# Designing a nanobody against an acidic strand edge

The edge of a β-strand offers backbone hydrogen bonds to any chain that can lie alongside it. On the DUF1902 domain-containing protein from Burkholderiales, such a strand carries hydrophobic side chains among several glutamates. A binder therefore had to cover nonpolar surface while accommodating charges that are costly to remove from water.

Target sequence: MTDGDDDDDGDVAHADDSVPDIIESPLSQQVTRHGVTVRIEIYGDSHDRWILEVVDAENASHVWEEHFETDQQALDEALRALDEEPLEFFGRITQQPLN

Starting nanobody: EVQLVESGGGLVQPGGSLRLSCAASGFFFDKYDGIHWVRRAPGKGEELVARLIRLLGITYYADSVKGRFTISADISKNTAYLQMNSLRVEDTAVYYCARHTLRHRPRRIVFEQEHWGQGTLVTVSS

Predicted complex (target, then binder):
Amino acid sequence: MTDGDDDDDGDVAHADDSVPDIIESPLSQQVTRHGVTVRIEIYGDSHDRWILEVVDAENASHVWEEHFETDQQALDEALRALDEEPLEFFGRITQQPLN
Amino acid sequence: EVQLVESGGGLVQPGGSLRLSCAASGFFFDKYDGIHWVRRAPGKGEELVARLIRLLGITYYADSVKGRFTISADISKNTAYLQMNSLRVEDTAVYYCARHTLRHRPRRIVFEQEHWGQGTLVTVSS
């Protein structure tokens, strides 16, 4: 076991495996509007760095370039974006690339 | 014009290893590309096997392959890889490489699923 290879063992991870572990926030959730569901995914590296990803109805990943100090801040931003850009997240199912 | 070509599949015994390659042409991978490996086994739908978002250092692996598969990319060769170790019969599938194109939005990057390769068959059997 060990190293030299990439069999998942101590060389890829220690303690709680790789450091830092990715921790999924319990604030991760689905939001449904007009029969269309998107997924808010919030995960952290256990050092006050929370990453926000929203997967829209066409399975496109929206990934924020900033990290958030709390998972609540990430959720607040996700909800703000869903409210401000509803077509971007909920209405792109049938659209071709914009003109 | 824009193409992804998978290679490296084949017949392998349980416990064996294969390395799949996904060569891009018609465009260059950059740090903003999302790269996915997806597989389709007979009688099953598509399963996301691994995803790499290089800008954020994020990798995802399906539970069924965690610890055995590793996704990576070599930008200088414009190629993504899936290293598959400790292969099992249930890993038998056609493996597809997919690339998301990038769009910029205020404060975020959008990775759209746009291009798929033709697939490479991996068969794991005694």

All structures and effects came from computed assessments of the interface, and none was measured in an experiment. Residues are numbered sequentially along each chain, without an antibody numbering scheme.

In the starting model, CDR3 residues Arg107, Ile109 and Phe111 paired backbone to backbone with target Glu65, Val63 and Ser61, respectively. The loop's arginines formed salt bridges, and Leu56 of CDR2 rested on target Val63. Each mutant was made from, and compared with, the working design, meaning the best nanobody so far.

## 1. p.Arg107Tyr and p.Ile109Leu

Combining p.Arg107Tyr and p.Ile109Leu in CDR3 gave a poorer predicted binder. Arg107 had formed salt bridges with target Glu66 and Glu77, while Ile109 lay against target Glu65. The mutant could not be placed reliably, so its contacts were unknown and neither mutation could be singled out.

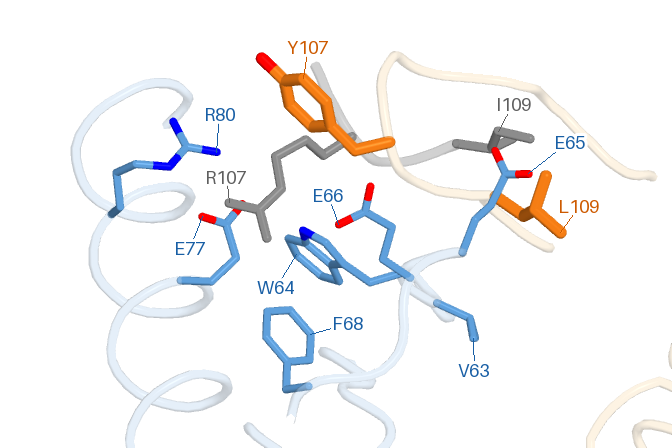
Mutations p.Arg107Tyr and p.Ile109Leu near target Glu65, Glu66 and Glu77, with old side chains gray, new ones orange and target residues blue. Here and below, any dashes link polar atoms that lie close in one sampled model; some don't hold up in repeat predictions, and the text doesn't count them.

## 2. p.Phe111Tyr and p.Glu112Lys

With p.Phe111Tyr and p.Glu112Lys in CDR3, predicted affinity stayed about level, and neither was kept. Tyr111 preserved the contacts with target Ser61 and Val63, and Lys112 settled against target Ala60. The binder shifted, however, and Arg103 and Arg105 lost their salt bridges, possibly cancelling any benefit.

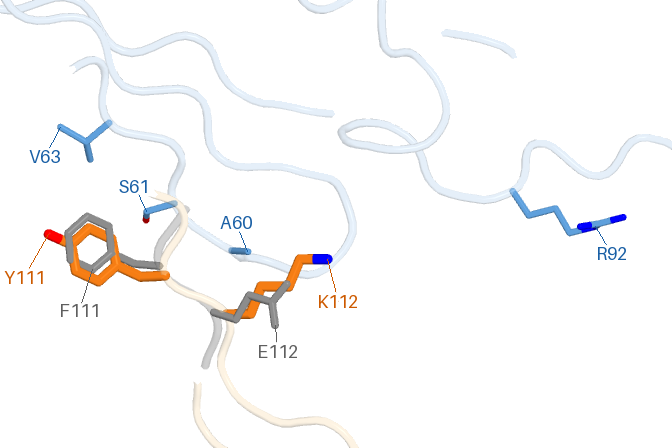
Mutations p.Phe111Tyr and p.Glu112Lys beside target Ala60, Ser61 and Val63.

## 3. p.Arg103Pro

The CDR3 mutation p.Arg103Pro brought a predicted loss. Arg103 had paired with target Glu88, despite the like charge of target Arg92 nearby. No dependable binding geometry emerged. Proline both removes the charge and restricts the backbone, and either effect could have been responsible.

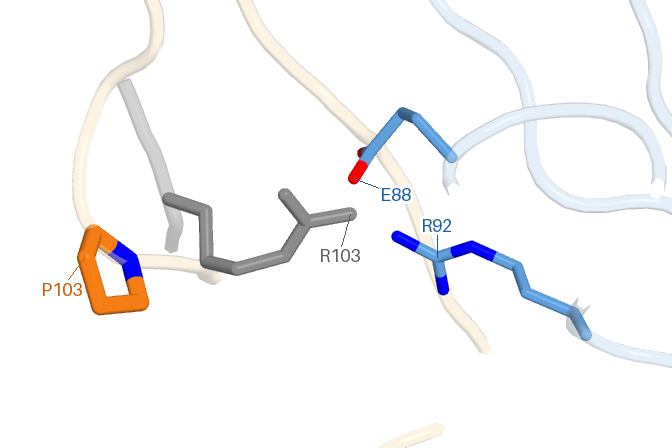
Mutation p.Arg103Pro with target Glu88 and Arg92.

## 4. p.Arg107Asn and p.Arg108Ile

Predicted affinity fell with p.Arg107Asn and p.Arg108Ile. Arg108 had engaged the target through a hydrogen bond to His62, packing against Trp64 and Phe89, and a salt bridge to Glu85. Isoleucine cannot supply those polar interactions, but the complex was too uncertain to show what had changed.

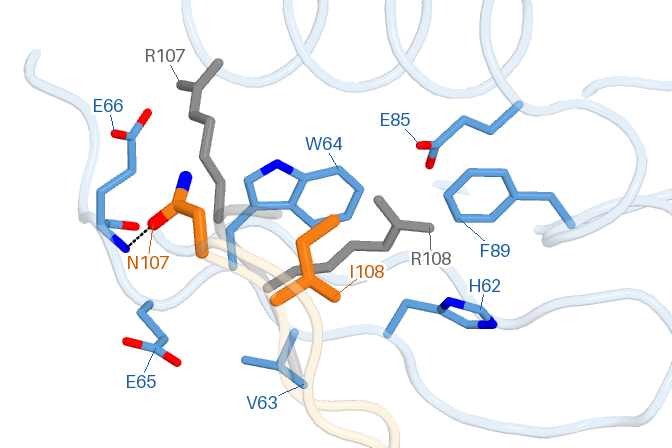
Mutations p.Arg107Asn and p.Arg108Ile near target Trp64, Glu66 and Glu85.

## 5. p.Arg51Asn

In CDR2, p.Arg51Asn gave a comparable predicted binder and was not adopted. Arg51 had only grazed target Ser61, and Asn51 found no lasting partner. Although the binder moved, there had apparently been little to lose.

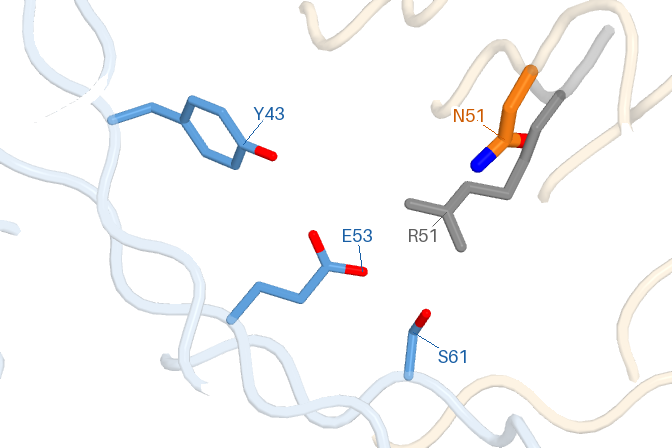
Mutation p.Arg51Asn with target Tyr43, Glu53 and Ser61.

## 6. p.Leu56Phe and p.Ile109Leu

The modelled interface improved with p.Leu56Phe and p.Ile109Leu, and both entered the working design. Phe56 still covered target Val63, and Leu109 retained the strand pairing and the contact with target Glu65. A shift also brought binder Ile58 onto target Val63. Fuller burial of that valine plausibly helped, though the mutations' contributions could not be separated.

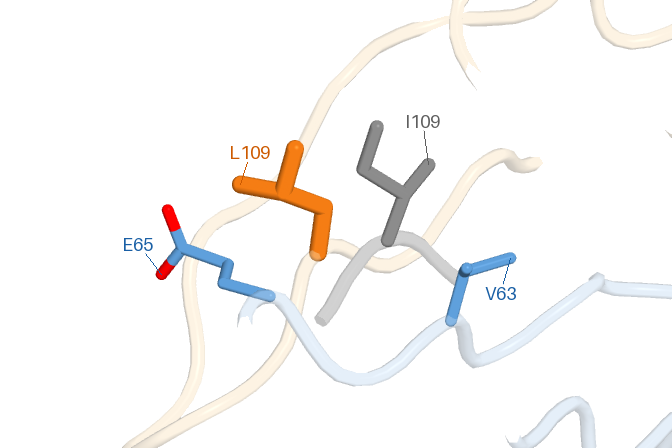
Mutation p.Ile109Leu beside target Val63 and Glu65.

## 7. p.Ile58Lys and p.Arg108Lys

The mutant carrying p.Ile58Lys and p.Arg108Lys was expected to be a weaker binder. In CDR2, Lys58 left target Tyr43, Glu53 and Val63 for Ile22. Lys108 still reached target Trp64 and Glu85, but no longer His62 or Phe89, and binder Arg103 and Arg105 lost their salt bridges. Positive charge seemed a poor substitute for fit.

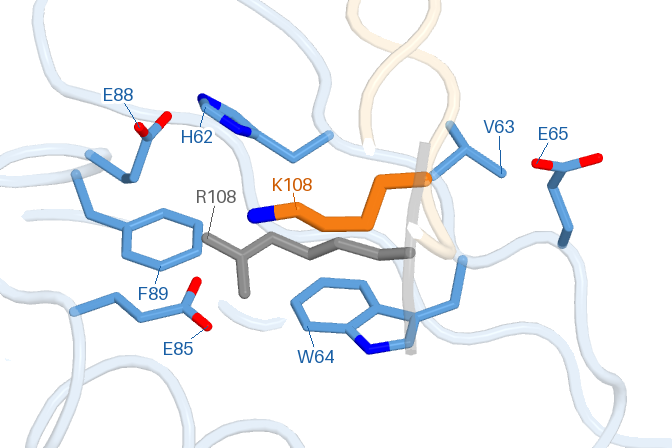
Mutation p.Arg108Lys among target His62, Trp64, Glu85 and Phe89.

## 8. p.Arg105His and p.Leu109Thr

A large predicted loss followed p.Arg105His and p.Leu109Thr. Arg105 had paired with target Glu85, and Leu109 had lain against target Glu65. Histidine is mostly uncharged and threonine offers less nonpolar surface, but without a credible model of the complex either explanation remained tentative.

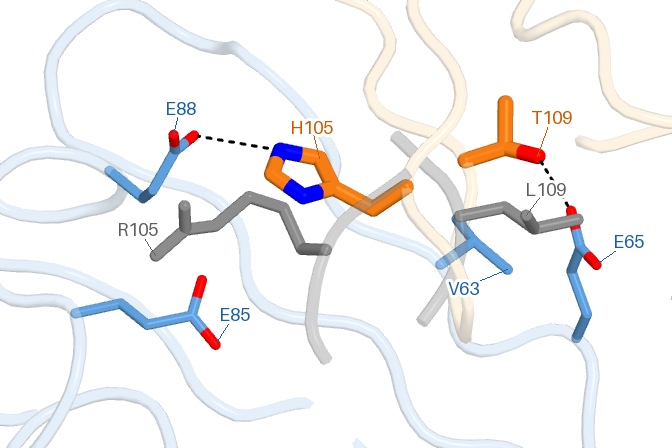
Mutations p.Arg105His and p.Leu109Thr near target Val63, Glu65 and Glu85.

## 9. p.Ile53Thr and p.Thr59Ile

The CDR2 pair p.Ile53Thr and p.Thr59Ile left predicted affinity essentially unchanged and was not retained. Both positions were peripheral: Thr53 gave up faint contacts, and Ile59 brushed target Ile22 instead of Tyr43. As the binder shifted, its Ile58 left target Val63 without evident cost.

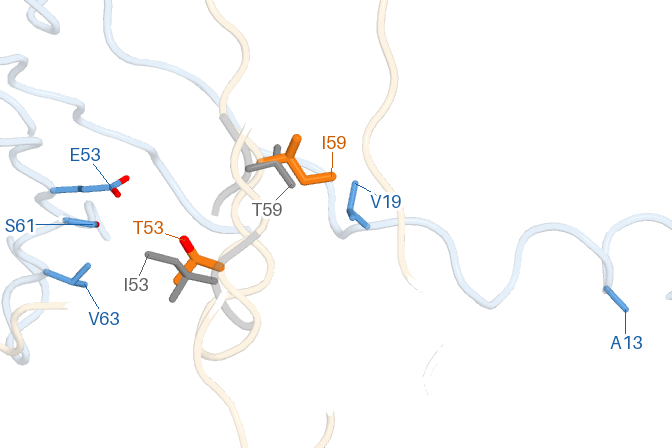
Mutations p.Ile53Thr and p.Thr59Ile with target Glu53, Ser61 and Val63.

## 10. p.Arg108Tyr and p.Gln113Val

Together, p.Arg108Tyr and p.Gln113Val made a better predicted binder, which became the working design. Tyr108 lay against target His62, Trp64 and Phe89 and replaced the salt bridge to target Glu85 with packing and a hydrogen bond. A ring tipped with a hydroxyl plausibly suited this aromatic cluster and its neighbouring carboxylate. Val113 only skimmed target Asn59, but may have contributed.

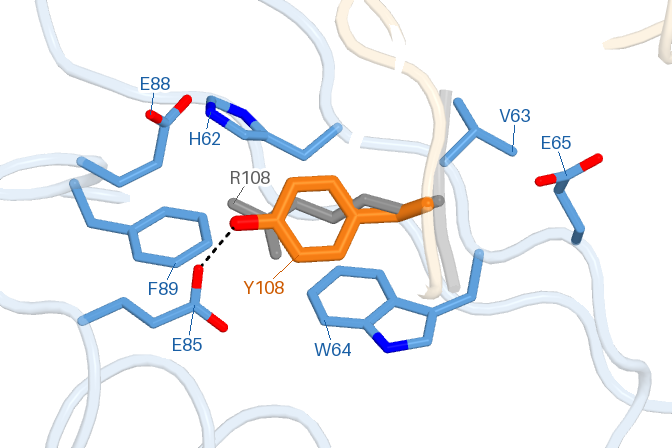
Mutation p.Arg108Tyr among target His62, Trp64, Glu85 and Phe89.

## 11. p.Gly34Ala and p.Arg105Met

Predicted affinity rose with p.Gly34Ala and p.Arg105Met, and both were carried forward. Position 34 in CDR1 had no stable target contact before or after, and Met105 surrendered the salt bridge to target Glu85. Elsewhere, binder Phe56, Tyr108 and Phe111 gained packing against target Glu65, Val63 and Ser61, respectively. The benefit may thus have been indirect, through loop shape.

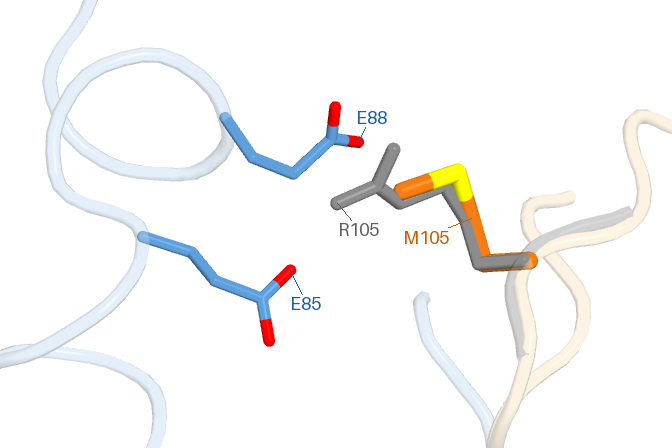
Mutation p.Arg105Met beside target Glu85 and Glu88.

## 12. p.Arg107Asn

Alone, p.Arg107Asn produced no clear predicted gain or loss, so arginine stayed. Asn107 lost the salt bridges to target Glu66 and Glu77 but kept the backbone hydrogen bond to target Glu65. This suggested that the backbone mattered more than the charge, and that p.Arg108Ile had been the likelier burden in mutant 4.

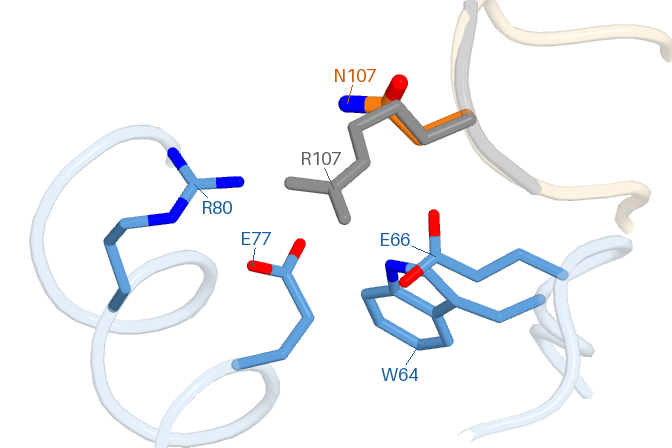
Mutation p.Arg107Asn near target Glu66, Glu77 and Arg80.

## 13. p.Leu109Tyr and p.Phe111Met

The modelled interface deteriorated sharply with p.Leu109Tyr and p.Phe111Met. Strand pairing survived, but Met111 lacked the ring's contact with target Val63. Binder Phe56 also lost target Glu65, and binder Ile58 lost target Glu53 and Val63. Backbone bonds apparently could not compensate for thinner packing.

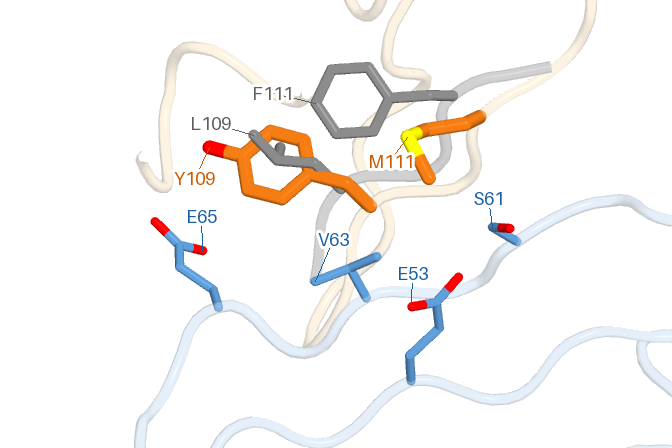
Mutations p.Leu109Tyr and p.Phe111Met near target Ser61, Val63 and Glu65, with the old binder superimposed on the new pose.

## 14. p.Tyr108Ile and p.Val110Asp

Introducing p.Tyr108Ile and p.Val110Asp gave a far poorer predicted binder, with no trustworthy placement on the target. Isoleucine removed the ring and hydroxyl that had engaged the target's aromatic cluster and Glu85. Aspartate replaced a valine resting on target His62 and may have been repelled by the acidic surroundings.

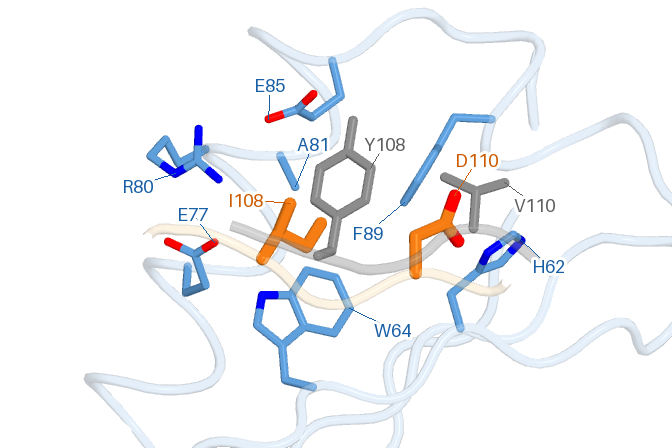
Mutations p.Tyr108Ile and p.Val110Asp with target His62, Trp64 and Glu85.

## 15. p.Ile58Trp

Predicted affinity fell steeply with p.Ile58Trp. Ile58 had fitted among target Ile22, Tyr43, Ile51, Glu53 and Val63, of which tryptophan reached only Ile51 and Val63. The binder shifted and its Phe56 left target Glu65, suggesting that the indole was too bulky.

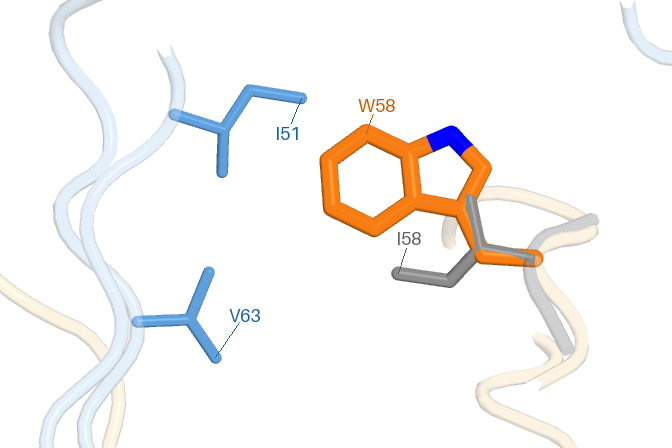
Mutation p.Ile58Trp beside target Ile51 and Val63, with the old binder superimposed on the new pose.

## 16. p.Phe111Tyr

By itself, p.Phe111Tyr yielded a predicted gain and joined the working design. Tyr111 kept the backbone bond to target Ser61 and the packing on target Val63, with no evident hydrogen bond from its hydroxyl. A shift brought binder Phe56 onto target His67 and binder Glu112 onto target Ala60, but other packing lapsed, so the contacts explained the gain only partly. In mutant 2, Lys112 or the different background may have masked it.

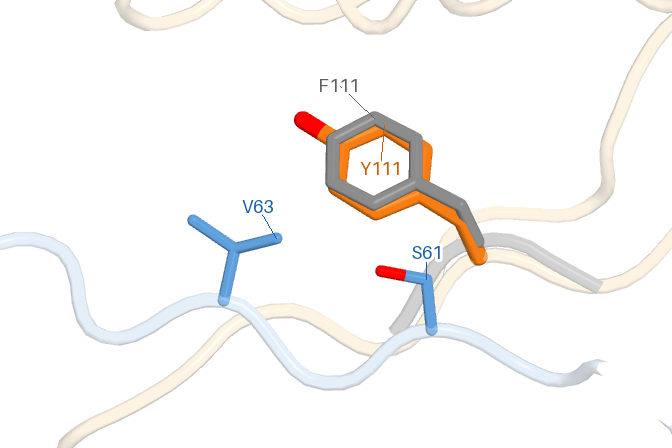
Mutation p.Phe111Tyr beside target Ser61 and Val63.

## 17. p.Phe56Leu and p.Arg103Ser

With p.Phe56Leu and p.Arg103Ser, the nanobody was expected to be a much weaker binder, and its position became uncertain. Phe56 had spanned target Ile51, Val63, Glu65 and His67, while Arg103 had paired with target Glu88. Leu56 had allowed a defined complex at the start, whereas both replacements of Arg103 had not, hinting that this arginine mattered.

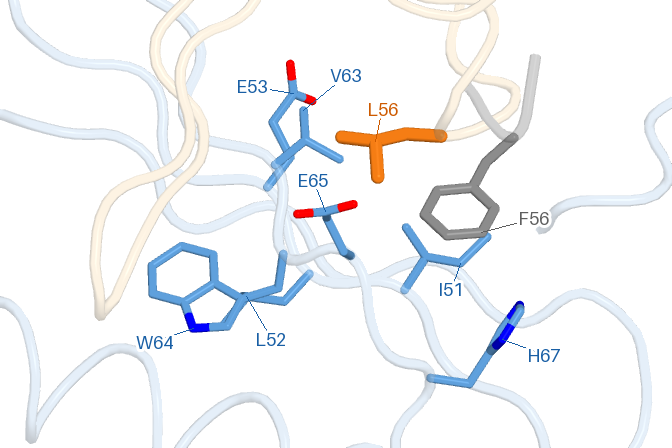
Mutation p.Phe56Leu near target Ile51, Val63 and His67, with the mutant superimposed on the earlier design's pose.

## 18. p.Arg107Val and p.Val110Ser

The pair p.Arg107Val and p.Val110Ser caused a large predicted loss. Val107 touched target Trp64 but lost both salt bridges and, unlike Asn107, the backbone bond to target Glu65. Ser110 exchanged packing on target His62 for a hydrogen bond, and CDR2 lost packing as the binder moved. Frayed strand pairing was one plausible cause.

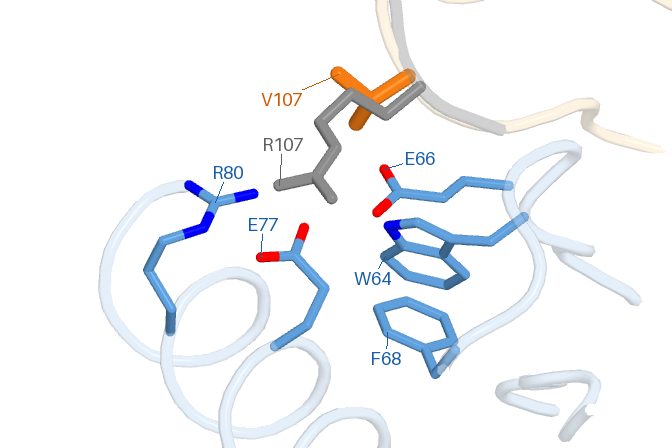
Mutation p.Arg107Val near target Trp64, Glu66 and Glu77.

## 19. p.Arg107Lys and p.Leu109Tyr

With p.Arg107Lys and p.Leu109Tyr, the modelled interface deteriorated greatly. Lys107 kept the backbone bond but formed no salt bridges. Tyr109 gained a hydrogen bond to target Glu65, yet binder Phe56 lost target Ile51 and His67, and binder Ile58 lost target Val63. As in mutant 13, the larger residue at 109 may have displaced CDR2.

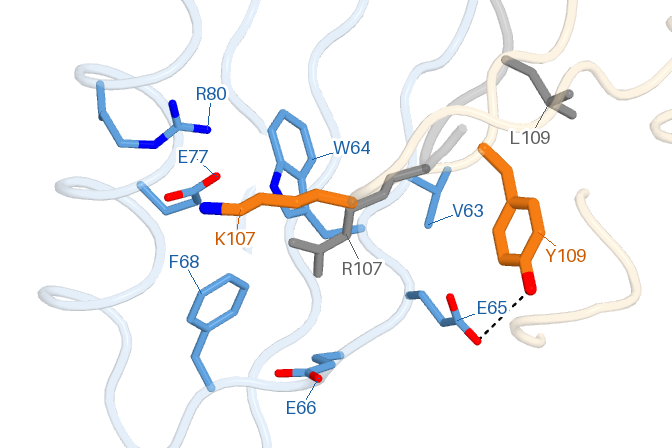
Mutations p.Arg107Lys and p.Leu109Tyr near target Val63, Glu65 and Glu77.

## What the target wanted from a binder

Mutant 16 was the best overall, carrying p.Gly34Ala, p.Leu56Phe, p.Arg105Met, p.Arg108Tyr, p.Ile109Leu, p.Phe111Tyr and p.Gln113Val. It was a far better predicted binder than the start, although its interface was modelled with only moderate confidence.

Final sequence: EVQLVESGGGLVQPGGSLRLSCAASGFFFDKYDAIHWVRRAPGKGEELVARLIRLFGITYYADSVKGRFTISADISKNTAYLQMNSLRVEDTAVYYCARHTLRHMPRYLVYEVEHWGQGTLVTVSS

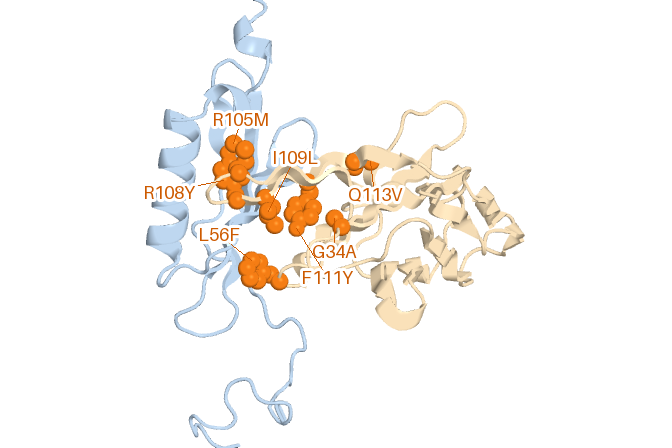
The final complex, with the target pale blue, the binder pale orange and side chains that differ from the start as orange spheres.

The predictions favored backbone pairing of binder positions 107, 109 and 111 with the target strand, surrounded by well-fitted side chains. In CDR3, these were tyrosine at 108 for the target's aromatic cluster and Glu85, leucine at 109, valine at 110 and tyrosine at 111. In CDR2, phenylalanine at 56 and isoleucine at 58 covered the patch around target Val63. Several of these preferences rested on paired mutations.

Positive charge appeared useful only selectively: the predictions favored keeping Arg103 opposite target Glu88, while the salt bridges from binder positions 105 and 107 could be spared. They disfavored tryptophan at 58, along with combinations placing lysine at 58, valine at 107, isoleucine at 108, tyrosine or threonine at 109, or a polar residue at 110.